A phenylalanine on a loop of phage Holliday junction resolvase sits among charged and polar neighbours, forming part of the site that a nanobody (VHH) is designed to recognise.

Target sequence: MKKRIEIFYLENDKNLGNPKGSSRPRFSGGGHTYMPAPYVKHKKFVAEQLPDLMIDKPIRLTIEFYFKPSKSWPKHKKESHIGQPHSIKPDIDNLLKTILDAGNNKLWTDDVLISEIRTFKKWDSVARTVLIIEELNNDEQDV

Starting nanobody: QVQLVESGGGLVQPGRSLRLSCAASGYDVSLGNSAWYRQAPGKQRELVASIIKNGETVYADSVKGRFTISRDNGKNTVYLQMNSLKPEDTAVYYCNVGYYDYWGQGTQVTVSS

Predicted structure:
């Protein structure tokens, strides 16, 4: 059985308005590392929208990233981008990392269970991330 | 199991209002995100409005200021109030709730003079 989760974003906050890529850790003067506050806020906001599924079986994961064009763009530019591939920053591997981190110990018990991934990023009129999760190795599907 | 029943569609003149309902059973709508989508003939299904678990709402630009999504947890129902309807709002409207990959039959909205 597939599960479909939508993560929505809030356009009036620069850190919550679109999908966001994982940041690199920062170093403090004590030799410690930490994550930048904008990323921590974004990841928390994403995680709060996720159900407690705690899947403990292998999964196939599809992740669809939808980006809303900038408010500053002319109307015709916004409209022409809808449905088209998103080919600017953030990089899709950084976007993926955010979702895997947010879902760990919430959607699945450990991200090692994710054995297949399909992902894309596109422009859309409403920013969101769609997760489609399918459990693998289900013998009941053959009978 | 989870069932969704969309209702409230119809044929109306431009400028009029309709209120769509999505009655859910088998899932408590207060526990997750809910959304309304629409699909016009020959077009892909598109997001219209969403209400996040925490109560925040998000709208497509094309409906902002005219449509309002809301949730009544006591009735386990999600609503879409559609004001100032335009011909381009003509579509089948679908709701989606929680984490279920399930779509109802939808409710037809036709805006024509």
């Amino acid at each position: 059985m597939k599960k479909r989760i939508e993560i929505f974003y809030l356009e009036n906050d620069k850190n919550l308005g679109n999908p966001k890529g994982s940041s690199r850790p920062r170093f403090s003067g004590g030799g410690h590392t930490y994550m930048p506050a904008p990323y921590v806020k974004h990841k928390k906001f994403v995680a709060e929208q996720l159900p407690d599924l705690m899947i403990d079986k292998p999964i196939r994961l599809t992740i669809e990233f939808y980006f809303k064009p900038s408010k500053s763009w002319p109307k015709h530019k916004k409209e022409s981008h809808i449905g088209q591939p998103h080919s600017i920053k953030p990089d899709i591997d950084n976007l993926l990392k955010t979702i895997l981190d947010a879902g760990n110990n919430k959607l699945w018990t450990d991200d090692v269970l994710i054995s297949e991934i399909r992902t894309f990023k596109k422009w859309d009129s409403v920013a969101r991330t769609v997760l489609i999760i399918e459990e693998l190795n289900n013998d009941e599907q053959d009978v | 199991q989870v069932q969704l029943v969309e209702s409230g569609g119809g044929l109306v003149q431009p400028g009029r209002s309709l209120r769509l309902s999505c009655a859910a059973s088998g899932y408590d709508v207060s526990l997750g995100n809910s959304a309304w989508y629409r699909q016009a003939p020959g077009k892909q299904r598109e997001l219209v409005a969403s209400i996040i678990k925490n109560g925040e709402t998000v709208y497509a630009d094309s409906v902002k200021g005219r449509f309002t999504i809301s949730r009544d947890n006591g009735k386990n129902t999600v609503y879409l109030q559609m004001n100032s309807l335009k011909p381009e709002d003509t579509a089948v409207y679908y709701c989606n709730v929680g984490y279920y990959d399930y779509w109802g039959q939808g409710t037809q909205v036709t805006v024509s003079s």

The structures and binding outcomes here are all computer predictions, with nothing measured. Residues are numbered sequentially along each chain, without an antibody numbering scheme.

That phenylalanine is the target's F8. The site also includes a strand from K2 to I7, the helix residues E48 and Q49, and the loop residues P51 and L53. Each step edits the nanobody and compares the variant with the reference, the best design so far.

## Step 1: I52R

Problem: I52, in CDR2, rests against the target's F8 and Q49. Is the I52R variant predicted to lose affinity?

Solution: Yes, predicted affinity is lost. Arginine keeps F8 but leaves Q49. The binder's N33 also loses both residues and its E56 loses the target's L10, although its V58 reaches F8. A long, charged side chain probably fits here less neatly than compact isoleucine.

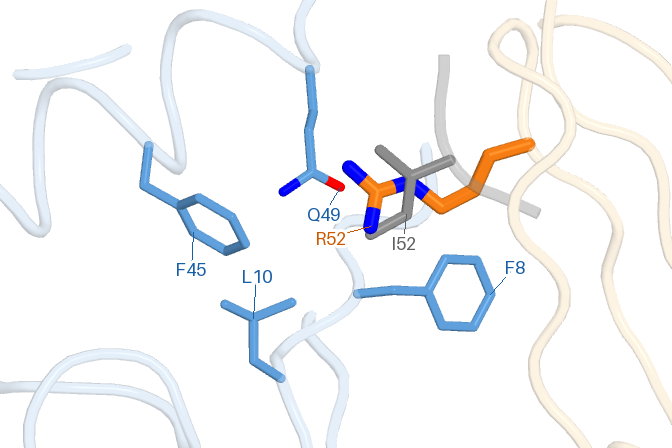
I52R beside the target's F8, L10, F45 and Q49, with the old side chain gray, the new one orange and target residues blue. The close-ups each come from a single predicted structure, whose polar contacts are dashed; only those that persist from model to model count as bonds in the text.

## Step 2: Y100R

Problem: Y100, in CDR3, only grazes the target's R4. Which is expected to bind more tightly, the Y100R variant or the reference?

Solution: The variant, which becomes the reference. Arginine also just grazes R4, while the binder's Y37 loses its hydrogen bond to R4 and its Y99 leaves the target's L53. The contacts do not explain the gain.

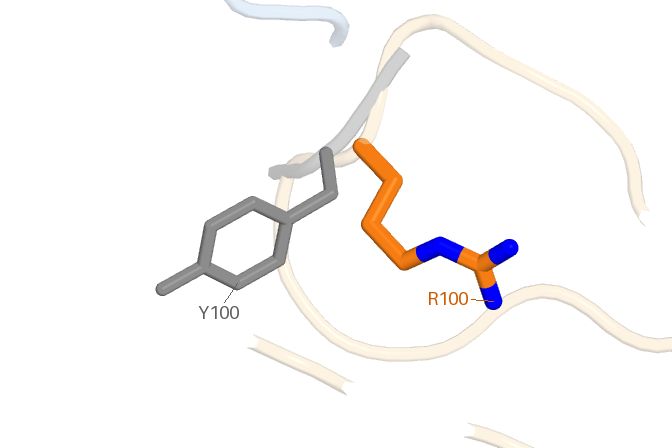
Y100R, with no target residue near enough to draw.

## Step 3: A35H and G98W

Problem: A35, in CDR1, brushes the target's E6 and F8, and G98, in CDR3, has no stable contact. Would A35H with G98W change predicted binding?

Solution: Yes, it is far weaker, and the model cannot place the binder reliably. Two rings replacing tiny residues may crowd the interface, though neither edit can be blamed individually.

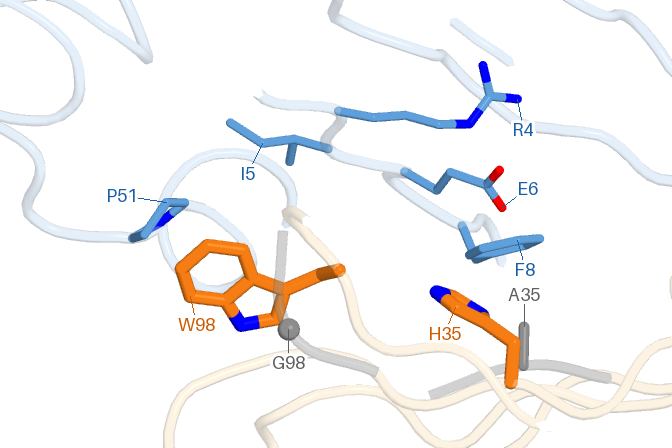
A35H and G98W with the target's R4, I5, E6, F8 and P51.

## Step 4: N33K and D101N

Problem: N33, in CDR1, touches the target's F8 and hydrogen-bonds to Q49 and the E6 backbone. D101, in CDR3, lies against the target's K2 and R4, forming a salt bridge with K2. How do N33K and D101N together affect the computed favourability of binding?

Solution: It goes down sharply, and no dependable binding arrangement emerges. Lysine is unlikely to reproduce the short amide's hydrogen bonds, and asparagine cannot form a salt bridge. Either change could contribute.

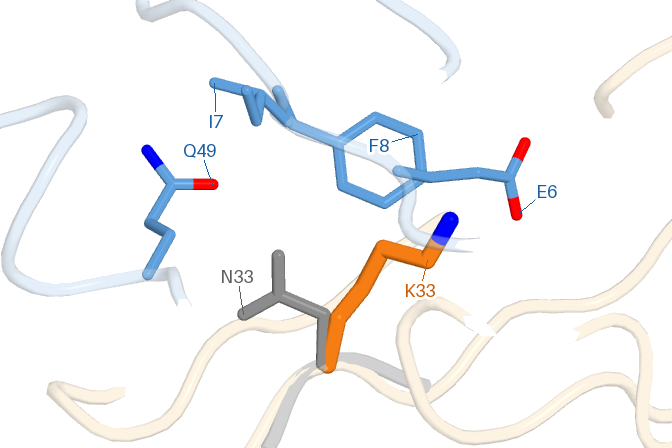
N33K, laid onto the earlier design's pose, near the target's E6, I7, F8 and Q49.

## Step 5: S34L

Problem: S34, in CDR1, makes no consistent contact with the target. Is the predicted effect of S34L on affinity positive, negative or null?

Solution: Strongly negative. Leucine makes no consistent contact either. The binder's I52 and Y99 pick up the target's L10 and L53 respectively, while its D101 stops packing against K2. These shifts hardly explain so large a drop; perhaps leucine disturbs the nanobody's own structure.

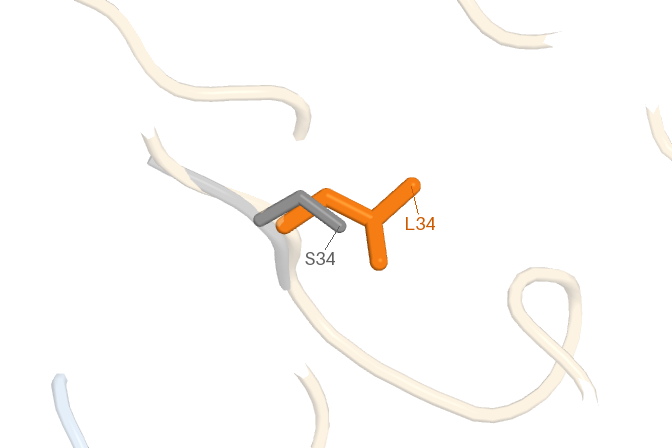
S34L, with no target residue within drawing range.

## Step 6: Y99S and D101T

Problem: Y99, in CDR3, lies on the target's I5 and P51 and shares a backbone hydrogen bond with R4. D101 contacts the target's K2 and R4. Does the Y99S, D101T variant lose predicted affinity?

Solution: Yes, a great deal, and its placement becomes uncertain. Serine lacks the ring that covers those nonpolar residues, and threonine lacks the charge that pairs with K2. Their effects cannot be separated here.

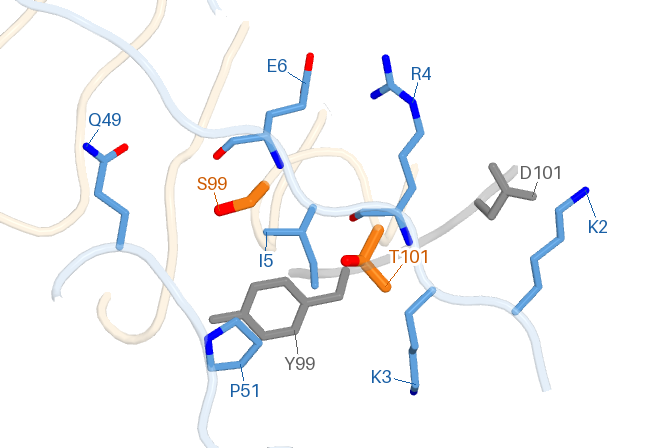
Y99S and D101T, laid onto the earlier design's pose, near the target's K2 to E6, Q49 and P51.

## Step 7: S50Q and Y99D

Problem: S50, in CDR2, touches the target's F8, while Y99 meets R4, I5 and P51. Which should bind more tightly in the model, the S50Q, Y99D variant or the reference?

Solution: The reference, by a wide margin. The variant finds no convincing position. Glutamine may be too long beside F8, aspartate may be too polar for I5 and P51, or both.

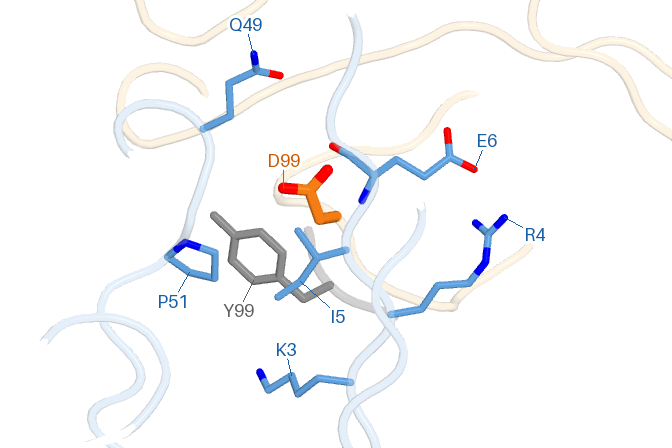
Y99D with the target's K3 to E6, Q49 and P51.

## Step 8: S50P and D101P

Problem: S50 still touches the target's F8, and D101 still contacts R4 and forms its salt bridge with K2. Would S50P with D101P be expected to bind any differently from the reference?

Solution: Yes, more strongly, and both edits are carried forward. P50 sits against the target's F8, P101 against K2, and the binder's W103 now meets R4. Proline offers a compact nonpolar surface and restrains the backbone, either of which may help. Which proline matters more is unknown, but this variant does without the salt bridge.

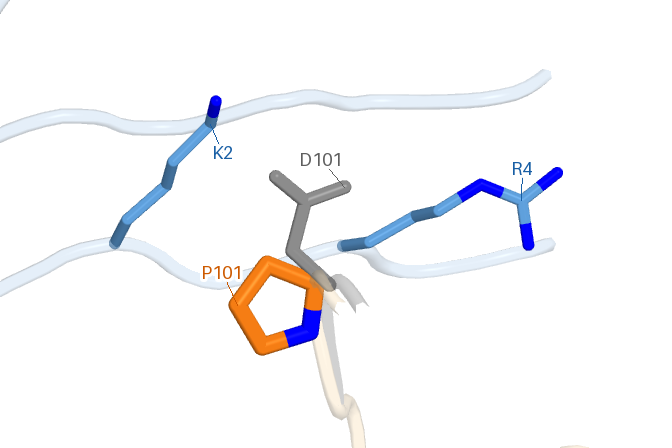
D101P beside the target's K2 and R4.

## Step 9: Y99G

Problem: Y99 now lies against the target's K3, I5 and P51, keeping its backbone bond to R4. How does Y99G affect the modelled favourability of binding?

Solution: It falls steeply. Glycine barely reaches R4, the backbone bond disappears, and the binder's P101 loses the target's K2. This single edit suggests that the ring both covers the nonpolar patch and steadies CDR3 against the strand, consistent with steps 6 and 7.

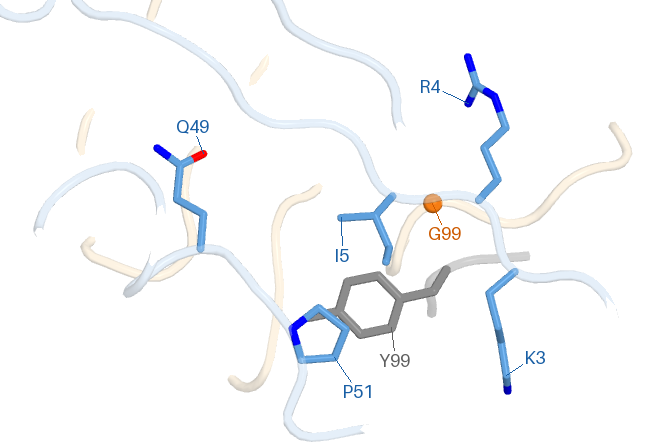
Y99G near the target's K3, R4, I5, Q49 and P51.

## Step 10: Y59D

Problem: Y59, in CDR2, makes only glancing contact with the target's E11 and V126. Is the computed effect of Y59D on affinity positive, negative or null?

Solution: Negative. Aspartate skims E11 alone, and the binder's V58 gains the target's L10. Repulsion from the acidic E11 or lost support within the nanobody could be responsible, but such faint contacts settle little.

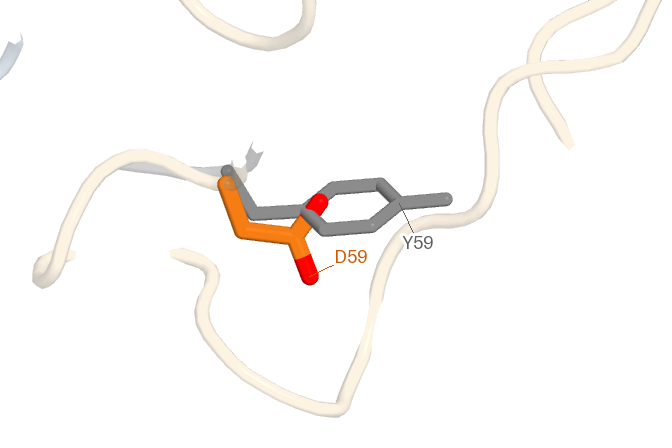
Y59D, with no target residue close enough to appear.

## Step 11: N96T and R100E

Problem: N96 and R100, both in CDR3, lightly brush the target's R4. Is the N96T, R100E variant predicted to lose affinity?

Solution: No, it gains predicted affinity and becomes the reference. T96 packs against the target's E6 and hydrogen-bonds to it. E100 still only brushes R4, and the binder's Y99 loses I5. Threonine's hydroxyl suits a carboxylate, and glutamate may suit the basic stretch from K2 to R4, but neither edit is tested alone.

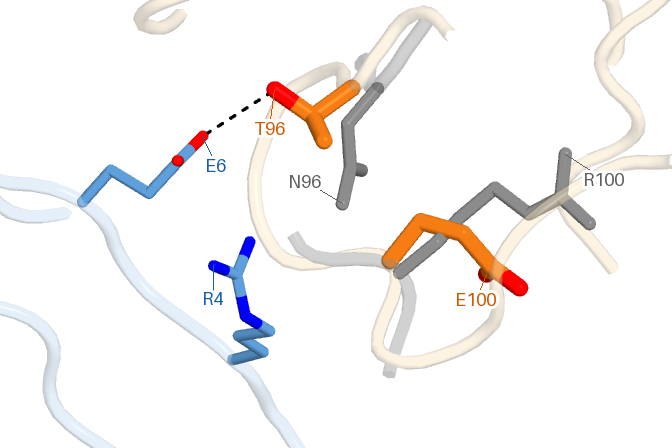
N96T and R100E with the target's R4 and E6.

## Step 12: A35Y and T96H

Problem: A35 now rests on the target's F8, and T96 hydrogen-bonds to E6. Which has the tighter predicted binding, the A35Y, T96H variant or the reference?

Solution: The reference. Y35 reaches the target's E6 as well as F8, but H96 gives up E6 and only grazes R4. The binder's Y37 trades its hydrogen bond to R4 for one to the target's R128, and its W103 leaves R4. The larger rings together seem to unsettle this polar network.

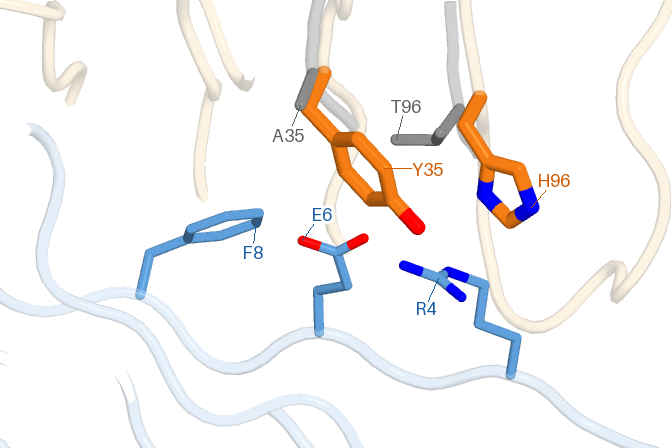
A35Y and T96H among the target's R4, E6 and F8.

## Step 13: G98R and Y102I

Problem: In CDR3, G98 skims the target's R4 and I5, and Y102 skims K2. Would G98R with Y102I alter modelled binding?

Solution: Yes, it becomes much weaker. R98 barely meets the target's R4, and I102 has no lasting contact. The binder's E100 gains a salt bridge to the target's K3, but its P101 and W103 lose K2 and R4 respectively. A bulky cation beside this basic strand may displace the loop, though losing the tyrosine could also matter.

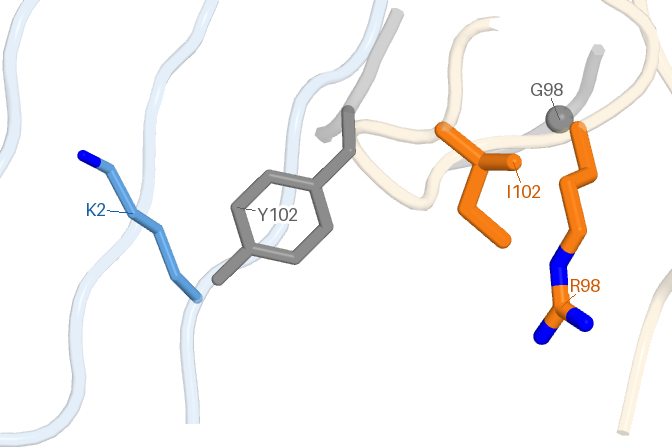
G98R and Y102I with the target's K2.

## Step 14: P50L

Problem: P50 sits against the target's F8. How is the predicted favourability of binding affected by P50L?

Solution: It drops heavily, leaving no trustworthy model of the complex. Serine and proline both fit here, so leucine is probably too large, even though its nonpolar chemistry suits an aromatic partner.

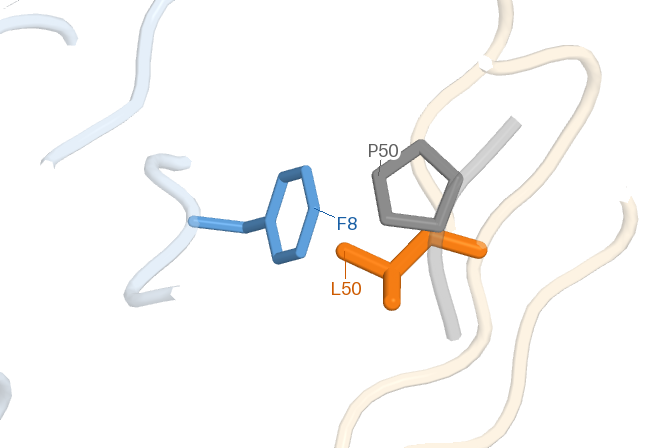
P50L beside the target's F8.

## Step 15: P50V and I52H

Problem: P50 and I52 both touch the target's F8, and I52 also meets Q49. Is the expected effect of P50V with I52H on affinity positive, negative or null?

Solution: Negative. Both new residues keep F8, but H52 misses Q49, as arginine does in step 1. The binder's D61 moves away from the like-charged target residue E11, while its Y99 loses L53. Valine's branching or histidine's shape may fit less well.

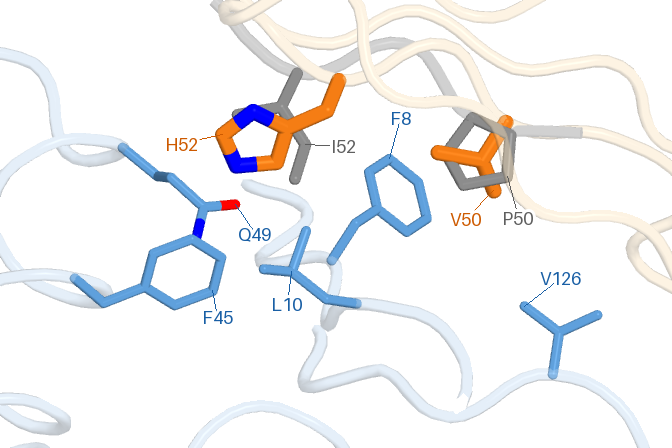
P50V and I52H near the target's F8, L10, F45, Q49 and V126.

## Step 16: K53H and G98S

Problem: K53, in CDR2, hydrogen-bonds to the backbone of the target's E48, and G98 skims R4 and I5. Does the K53H, G98S variant lose predicted affinity?

Solution: No, predicted affinity is about the same, and the reference stays. H53 keeps the bond and packs against the target's E48 and Q49. S98 touches E6 and bonds to its backbone, but the binder's Y99 loses P51. The gains and loss may offset each other.

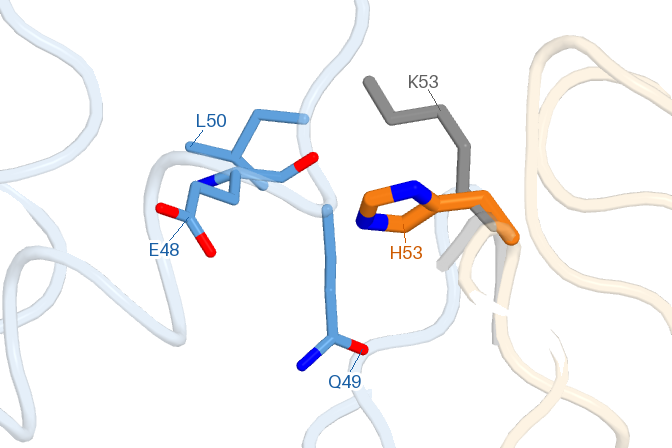
K53H beside the target's E48, Q49 and L50.

## What this target wants

The best design comes from step 11 and carries S50P, N96T, Y100E and D101P. Its predicted binding is far better than the starting nanobody's, and its interface is modelled with confidence.

Final nanobody: QVQLVESGGGLVQPGRSLRLSCAASGYDVSLGNSAWYRQAPGKQRELVAPIIKNGETVYADSVKGRFTISRDNGKNTVYLQMNSLKPEDTAVYYCTVGYEPYWGQGTQVTVSS

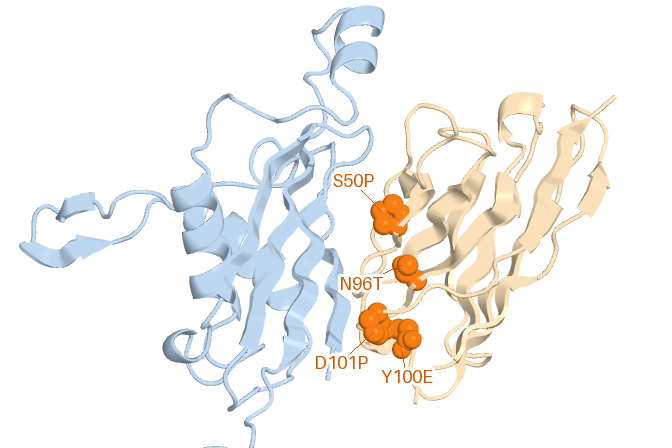
The final complex, with the target pale blue, the binder pale orange and side chains that differ from the start as orange spheres.

Around the target's F8, the predictions favour compact, mostly nonpolar side chains: the binder's A35, L47, P50 and I52. They also favour tyrosine at binder position 99, covering the target's K3, P51 and L53 while pairing with the R4 backbone.

The favoured design meets the target's E6 with neutral hydrogen-bonding groups from N33, Y37 and T96, and the basic strand with packing from P101 and W103. Its D61 and K64 form salt bridges with the target's K68 and E11 respectively, though these go untested. Binder position 100 accepts either charge.

The predictions argue against leucine at binder positions 34 and 50, arginine at 52, aspartate at 59, and removing the ring at 99. Bulky residues at 35 and 98 also look unfavourable, although that evidence comes only from paired edits.